# A nanobody against a helical face of a GTP-binding protein

A lysine stood out at this site on the target, a GTP-binding protein: it projected from a helix, close to two glutamates, and met two aspartates of the starting nanobody. Every structure and outcome described here was computed, with the predicted complexes judged at their interface, and none was measured.

Target sequence: MGISSHELHVEFPQYRDLIQELKSNDLKFNEKLQEYTHLDHEIEGLEKRDSPIGDDKLHRMKQKRAQLKDDLYQVLISNAKAS

Starting nanobody: DVQLVESGGGLVQAGGSLRLSCAASGFTFSSYNMYWGRQAPGKGREWVSGIFEFGGSTAYASSVKGRFTISRDNAKNTLYLQMNNLKPEDTALYYCARDEGGLHGDDDYWGQGTQVTVSS

Backbone model:
Amino acid sequence: MGISSHELHVEFPQYRDLIQELKSNDLKFNEKLQEYTHLDHEIEGLEKRDSPIGDDKLHRMKQKRAQLKDDLYQVLISNAKAS
Amino acid sequence: DVQLVESGGGLVQAGGSLRLSCAASGFTFSSYNMYWGRQAPGKGREWVSGIFEFGGSTAYASSVKGRFTISRDNAKNTLYLQMNNLKPEDTALYYCARDEGGLHGDDDYWGQGTQVTVSS
Repeated sequence: MGISSHELHVEFPQYRDLIQELKSNDLKFNEKLQEYTHLDHEIEGLEKRDSPIGDDKLHRMKQKRAQLKDDLYQVLISNAKAS
Repeated sequence: DVQLVESGGGLVQAGGSLRLSCAASGFTFSSYNMYWGRQAPGKGREWVSGIFEFGGSTAYASSVKGRFTISRDNAKNTLYLQMNNLKPEDTALYYCARDEGGLHGDDDYWGQGTQVTVSS
């Protein structure tokens, strides 16, 4: 079911309908959304446990999360302009 | 040259199982996100499952979660999809893909696919 406050439709409520459409109809968008969601959950879990994972790895994970969010946002604004 | 060759498809009765393989060559397999997609007749492509860069983490479409398992064997350059409890709606052409990090699926590499047909 729905997940925590980092869900893309919570971050961008004005795009809720577009997000649902793209999840169903855009293979690449769905792939990136799943990667973003999974990575966000991993980071959250590591931070809650104060995990012994190396700082370099956690930093790279956070950088990747930010890049995925930016990529997803670019897809959203591009599709909103075309519609 | 990047090559992705799927195999393991076939005809199976509902409730049955299949294991798909994707033999990869022409690139450093362990360095890429990989995913399975499928395309049913008359429908667009659907993302099924991915295996990702960090920690070999995996994710699944809600329609297959709990029934399908993605895995990879980096020593054999092979991606797998174990499909259990198959349903007629799983009938589709299944393909593996290498994620190129772009915004559009046209940039990804994918194979020709292997047909899975689930009879009721």

Residues are numbered sequentially along each chain, not by an antibody scheme. The lysine was target Lys28, salt-bridged to Asp99 and Asp108 in the nanobody's CDR3 loop. Nearby, nanobody Tyr35, Trp47 and Phe52 covered target Leu27, Glu31, Gln34 and Glu35. Each design was made by mutating the template, meaning the best nanobody up to that point.

## The central helix and the CDR3 contacts

The first design carried Phe52Leu/Glu100Gln. In CDR2, Phe52 had rested on target Gln34 and Glu35, while Glu100 in CDR3 only grazed target Lys28. Checked in silico, the pair looked like a major downgrade. No reliable pose emerged. Losing the broad aromatic face was a plausible cause, although this design could not separate the two mutations.

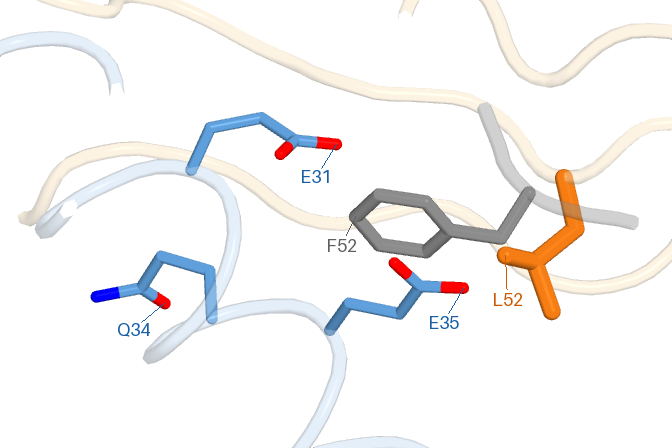
Phe52Leu laid onto the template's pose, with the old side chain in gray, the new one in orange, and target Glu31, Gln34 and Glu35 in blue. In every panel, a dashed line is a polar contact in that particular model; the text counts only contacts that most of the models share.

Asp99Arg reversed a charge that had paired with target Lys28 but also sat near the acidic Glu31 and Glu35. From what the model said, it likely had little effect on binding, and the template was kept. The arginine formed salt bridges with both glutamates and lay against target Lys28, Glu31 and Lys32, while the CDR3 backbone gained hydrogen bonds to Lys28. Giving up the original salt bridge and approaching the positive target Lys64 may have cancelled those gains.

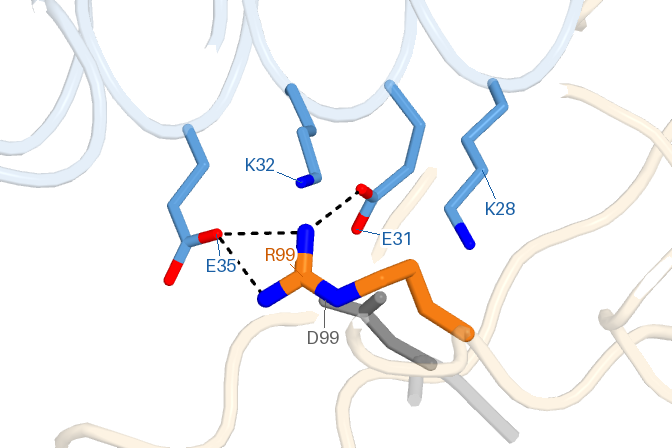
Asp99Arg among target Lys28, Glu31, Lys32 and Glu35.

Leu103Glu changed the CDR3 residue that leaned on target Asp71 and Val75. With this mutation, affinity was predicted to fall sharply. The nanobody could not be placed with confidence. A carboxylate would probably be repelled by Asp71 and make a poor partner for the nonpolar valine.

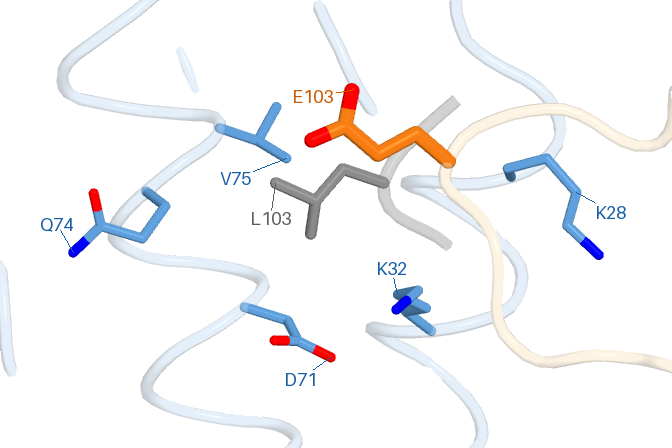
Leu103Glu with target Lys28, Lys32, Asp71, Gln74 and Val75.

Tyr35Asp replaced the CDR1 ring that covered target Leu27 and Glu31. The computed result was a much poorer binder, with no dependable pose. Aspartate was probably too short to cover the leucine, and it would bring negative charge toward the glutamate.

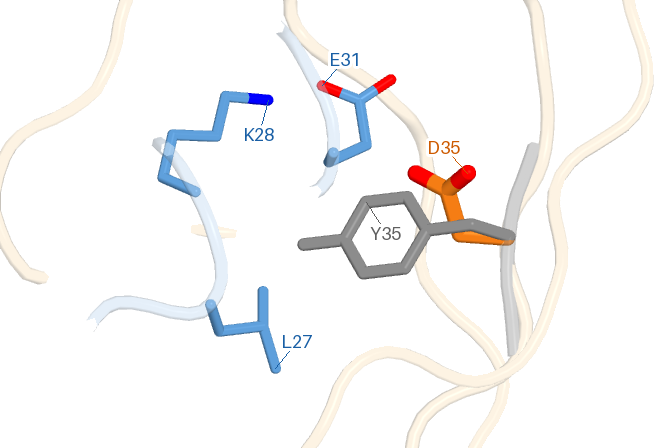
Tyr35Asp superimposed on the template's pose beside target Leu27, Lys28 and Glu31.

Phe52Asn/Ser57His altered both the ring on target Gln34 and Glu35 and a CDR2 serine that hydrogen-bonded to target His38 and Glu42. According to the model, the combination likely diminished binding greatly. No convincing complex formed. Either the lost ring or a bulky histidine crowding target His38 could have been responsible.

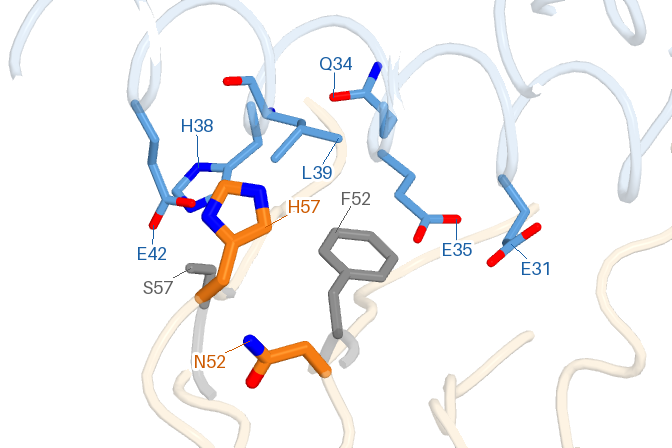
Phe52Asn/Ser57His laid onto the template's pose, with target Glu31, Gln34, Glu35, His38, Leu39 and Glu42.

Asp108Glu lengthened the other acid paired with target Lys28 by one methylene. Expected affinity dropped steeply, and the pose became uncertain. Since the charge was unchanged, the salt bridge or the surrounding loop probably depended on the shorter reach of aspartate.

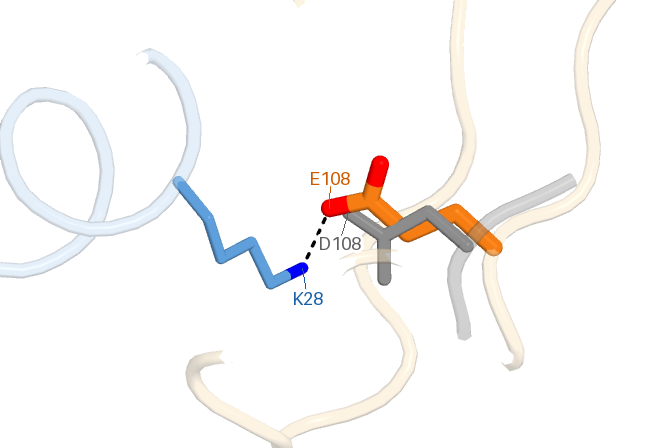
Asp108Glu next to target Lys28.

Phe54Glu put an acid where a CDR2 ring had lain across target Arg60, Met61 and Lys64. In silico, it looked like a severe downgrade and gave no trustworthy pose. Despite its two positive charges, this patch seemed to favor nonpolar contact with the methionine and the long carbon stems of arginine and lysine.

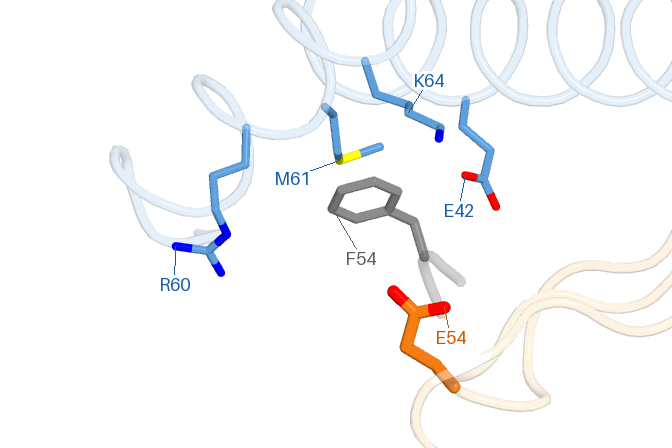
Phe54Glu overlaid on the template's pose near target Glu42, Arg60, Met61 and Lys64.

Asp99Glu extended the acid that bridged to target Lys28 alongside Glu31 and Glu35. The model indicated that this likely weakened binding, and it offered no firm pose. Length alone was an unlikely explanation, because arginine had been tolerated. A longer acid may instead have carried its charge closer to the target's glutamates.

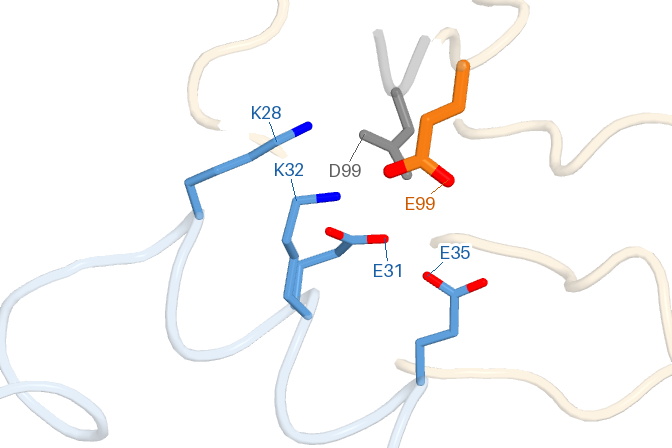
Asp99Glu with target Lys28, Glu31, Lys32 and Glu35.

## CDR2 and the surface around target His38

Gly55Ser added a small polar side chain at a CDR2 position that had no steady contact with the target. Affinity was predicted to increase, and this design became the template. Ser55 only brushed target Leu39 and Glu42. Nanobody Ala59 gained contact with target His38, while Ser57 lost its hydrogen bond and packing there. The loop may have settled differently, but these exchanges did not clearly explain the gain.

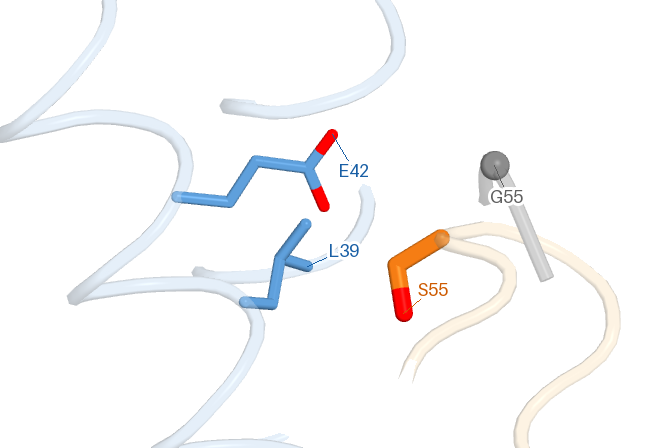
Gly55Ser beside target Leu39 and Glu42.

Phe54Leu/Ser57Gly came next. In the new template, Phe54 lay on target Leu39, Arg60 and Met61, and Ser57 scarcely reached target His38. Checked computationally, the pair looked like an upgrade, and both mutations were carried forward. Leu54 fitted against target Arg60, Met61 and Lys64. Target His38 gained a hydrogen bond from nanobody Ser55 and contact with Phe52, while losing Ala59. The smaller residues may have let CDR2 sit more snugly, though neither could be credited alone.

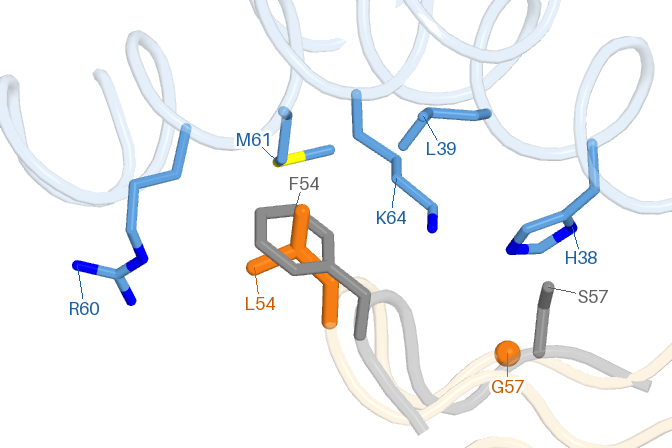
Phe54Leu/Ser57Gly with target His38, Leu39, Arg60, Met61 and Lys64.

Leu54Phe/Asp108Glu restored the ring where leucine met target Arg60, Met61 and Lys64, and lengthened an aspartate that both touched and salt-bridged target Lys28. From what the model said, binding likely fell a long way. No credible pose remained. Asp108Glu had done similar harm alone, so it was the stronger suspect.

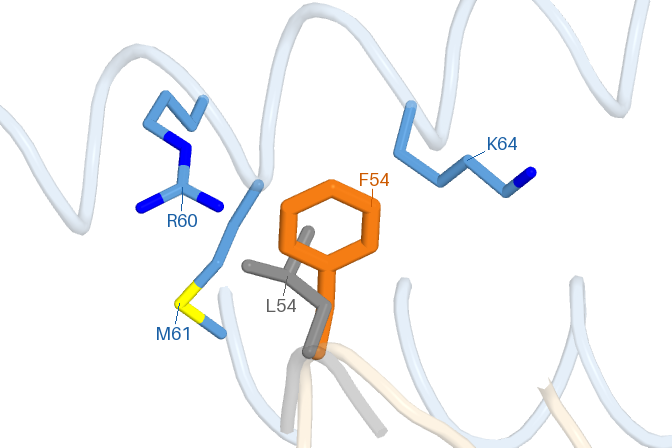
Leu54Phe against target Arg60, Met61 and Lys64.

Phe52Tyr added a hydroxyl to the ring that now contacted target Gln34, Glu35 and His38. With that addition, predicted affinity decreased greatly. Tyrosine kept Gln34 and Glu35 but lost His38. The hydroxyl may have been hard to accommodate, although the visible change was small for so large an effect.

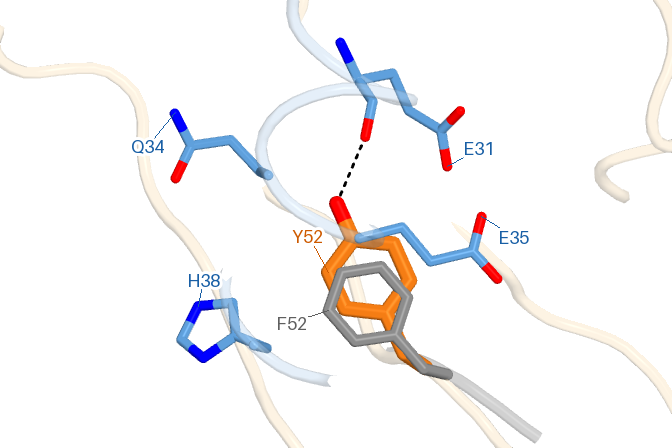
Phe52Tyr with target Glu31, Gln34, Glu35 and His38.

Phe52Leu, this time alone, removed the ring from the same three target residues. In silico, it looked like a downgrade. The nanobody adopted a different pose, with Leu52 against target Phe12 and Tyr73. That move suggested that leucine offered too little flat surface to hold the original arrangement.

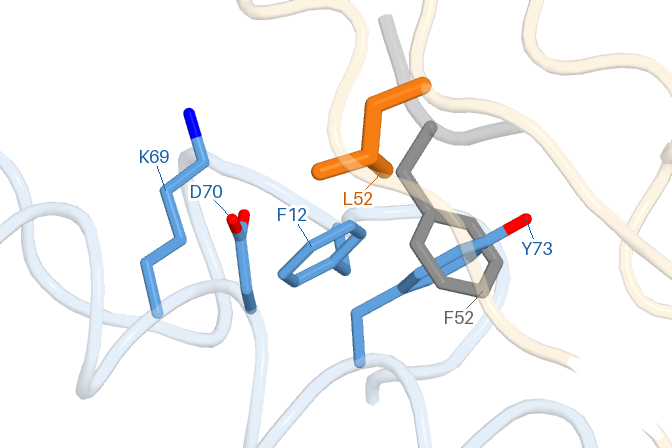
Phe52Leu with the template laid onto the new pose, near target Phe12, Lys69, Asp70 and Tyr73.

## CDR3 along target Lys28 and Lys32

Asp99Glu was tried again on the current template, where the aspartate still paired with target Lys28 close to Glu31 and Glu35. The model pointed to much weaker binding and could not settle on a pose. As before, repulsion between the longer acid and the target's glutamates was a reasonable inference.

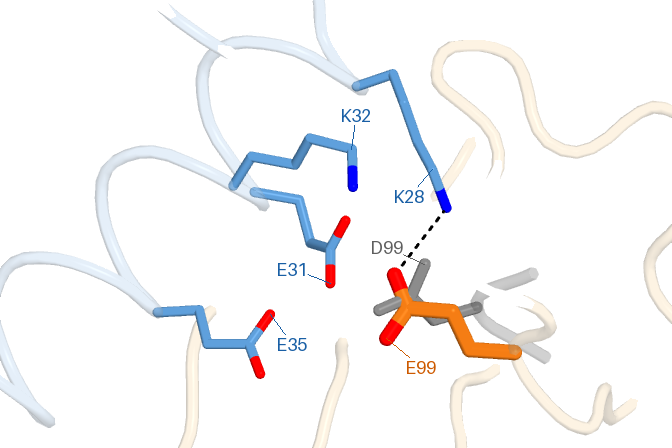
Asp99Glu amid target Lys28, Glu31, Lys32 and Glu35.

Gly102Ser/His104Ser changed a glycine whose backbone hydrogen-bonded to target Lys32 and a histidine that skimmed target Lys28. Affinity was expected to decrease. Ser102 lacked that hydrogen bond, both serines made only glancing contacts, and framework Trp110 of the nanobody lost its contact with target Leu27. An altered loop shape seemed likely, but either mutation could have caused it.

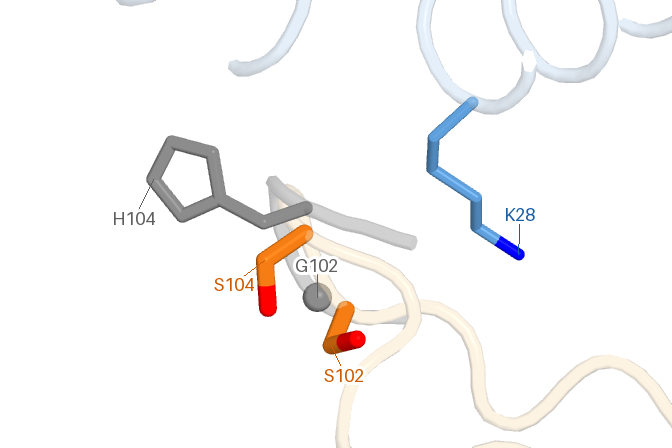
Gly102Ser/His104Ser near target Lys28.

Glu100Asn exchanged an acid at the fringe of target Lys28 for a shorter, neutral amide. Checked in silico, it looked like an upgrade and became the template. Asn100 still hardly touched the lysine. Elsewhere, nanobody Trp47 gained a hydrogen bond to target Glu31, and the backbone of nanobody Gly101 lost one to target Lys32. Removing charge from an acid-rich loop may have helped, but the contacts at position 100 gave no explanation.

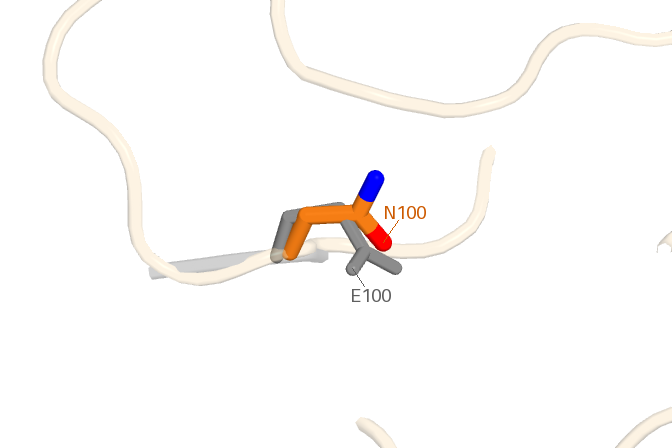
Glu100Asn, with no target residue close enough to be drawn.

Gly102Tyr placed a large ring on the glycine that bonded through its backbone to target Lys32. By the model's account, it likely diminished binding. The backbone bond switched to target Lys28, nanobody Asp99 gained a salt bridge to target Lys32, and nanobody Leu103 added contacts with target Lys32 and Leu72. The extra contacts did not account for the decline, which may have reflected a backbone shape better suited to glycine.

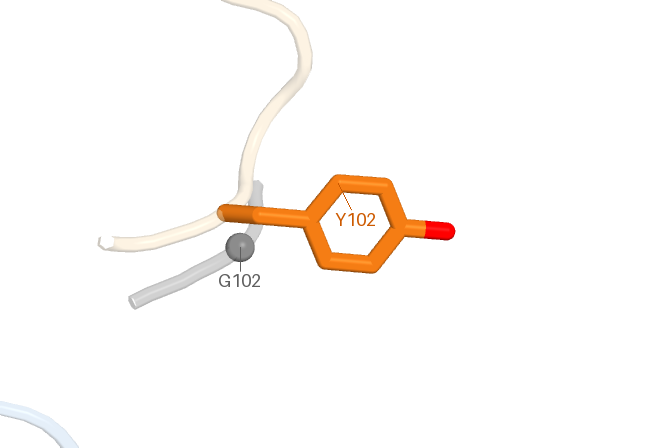
Gly102Tyr, with no target residue within drawing distance.

Gly101Thr introduced a branched side chain where glycine had lightly touched target Lys28, Lys32 and Asp71. With this mutation, affinity was predicted to drop markedly. Thr101 retained only the faint contact with Asp71, and neighboring Gly102 lost its backbone bond to target Lys32. Threonine probably restricted the turn that presented this bond.

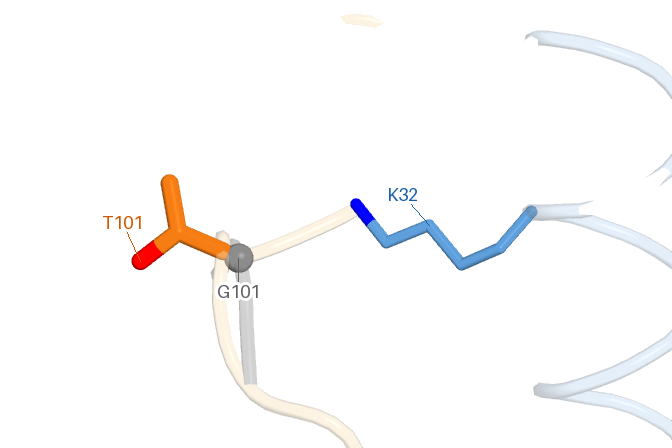
Gly101Thr beside target Lys32.

## The interface as a whole

The best design overall carried Phe54Leu/Gly55Ser/Ser57Gly/Glu100Asn. It was predicted to bind far better than the starting nanobody, with moderate confidence in the modelled interface.

Final nanobody: DVQLVESGGGLVQAGGSLRLSCAASGFTFSSYNMYWGRQAPGKGREWVSGIFELSGGTAYASSVKGRFTISRDNAKNTLYLQMNNLKPEDTALYYCARDNGGLHGDDDYWGQGTQVTVSS

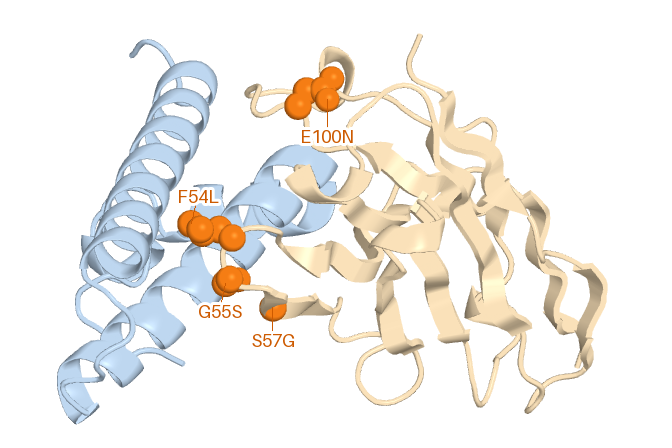
The whole final complex, with the target in pale blue, the nanobody in pale orange, and side chains that differ from the start as orange spheres.

The predictions favored a binder that laid aromatic and aliphatic side chains on this highly charged surface. Nanobody Tyr35 and Trp47 covered the region around target Leu27 and Glu31, with Trp110 also on the leucine and Asn33 bonded to target Glu35, although of these only Tyr35 was varied. Position 52 did best with phenylalanine against target Gln34, Glu35 and His38, and neither tyrosine nor leucine could stand in for it. Leucine suited position 103 on target Asp71 and Val75. It also suited position 54 beside target Met61 when accompanied by Gly57, with Ser55 supplying a hydrogen bond to target His38.

In CDR3, the predictions favored short aspartates at 99 and 108 around target Lys28, with arginine a roughly equal alternative at 99. They preferred asparagine to glutamate at 100, and glycines at 101 and 102 where the backbone met target Lys32. The changes to avoid were acids at 35, 54 or 103, lengthening either aspartate to glutamate, and added bulk on the two CDR3 glycines.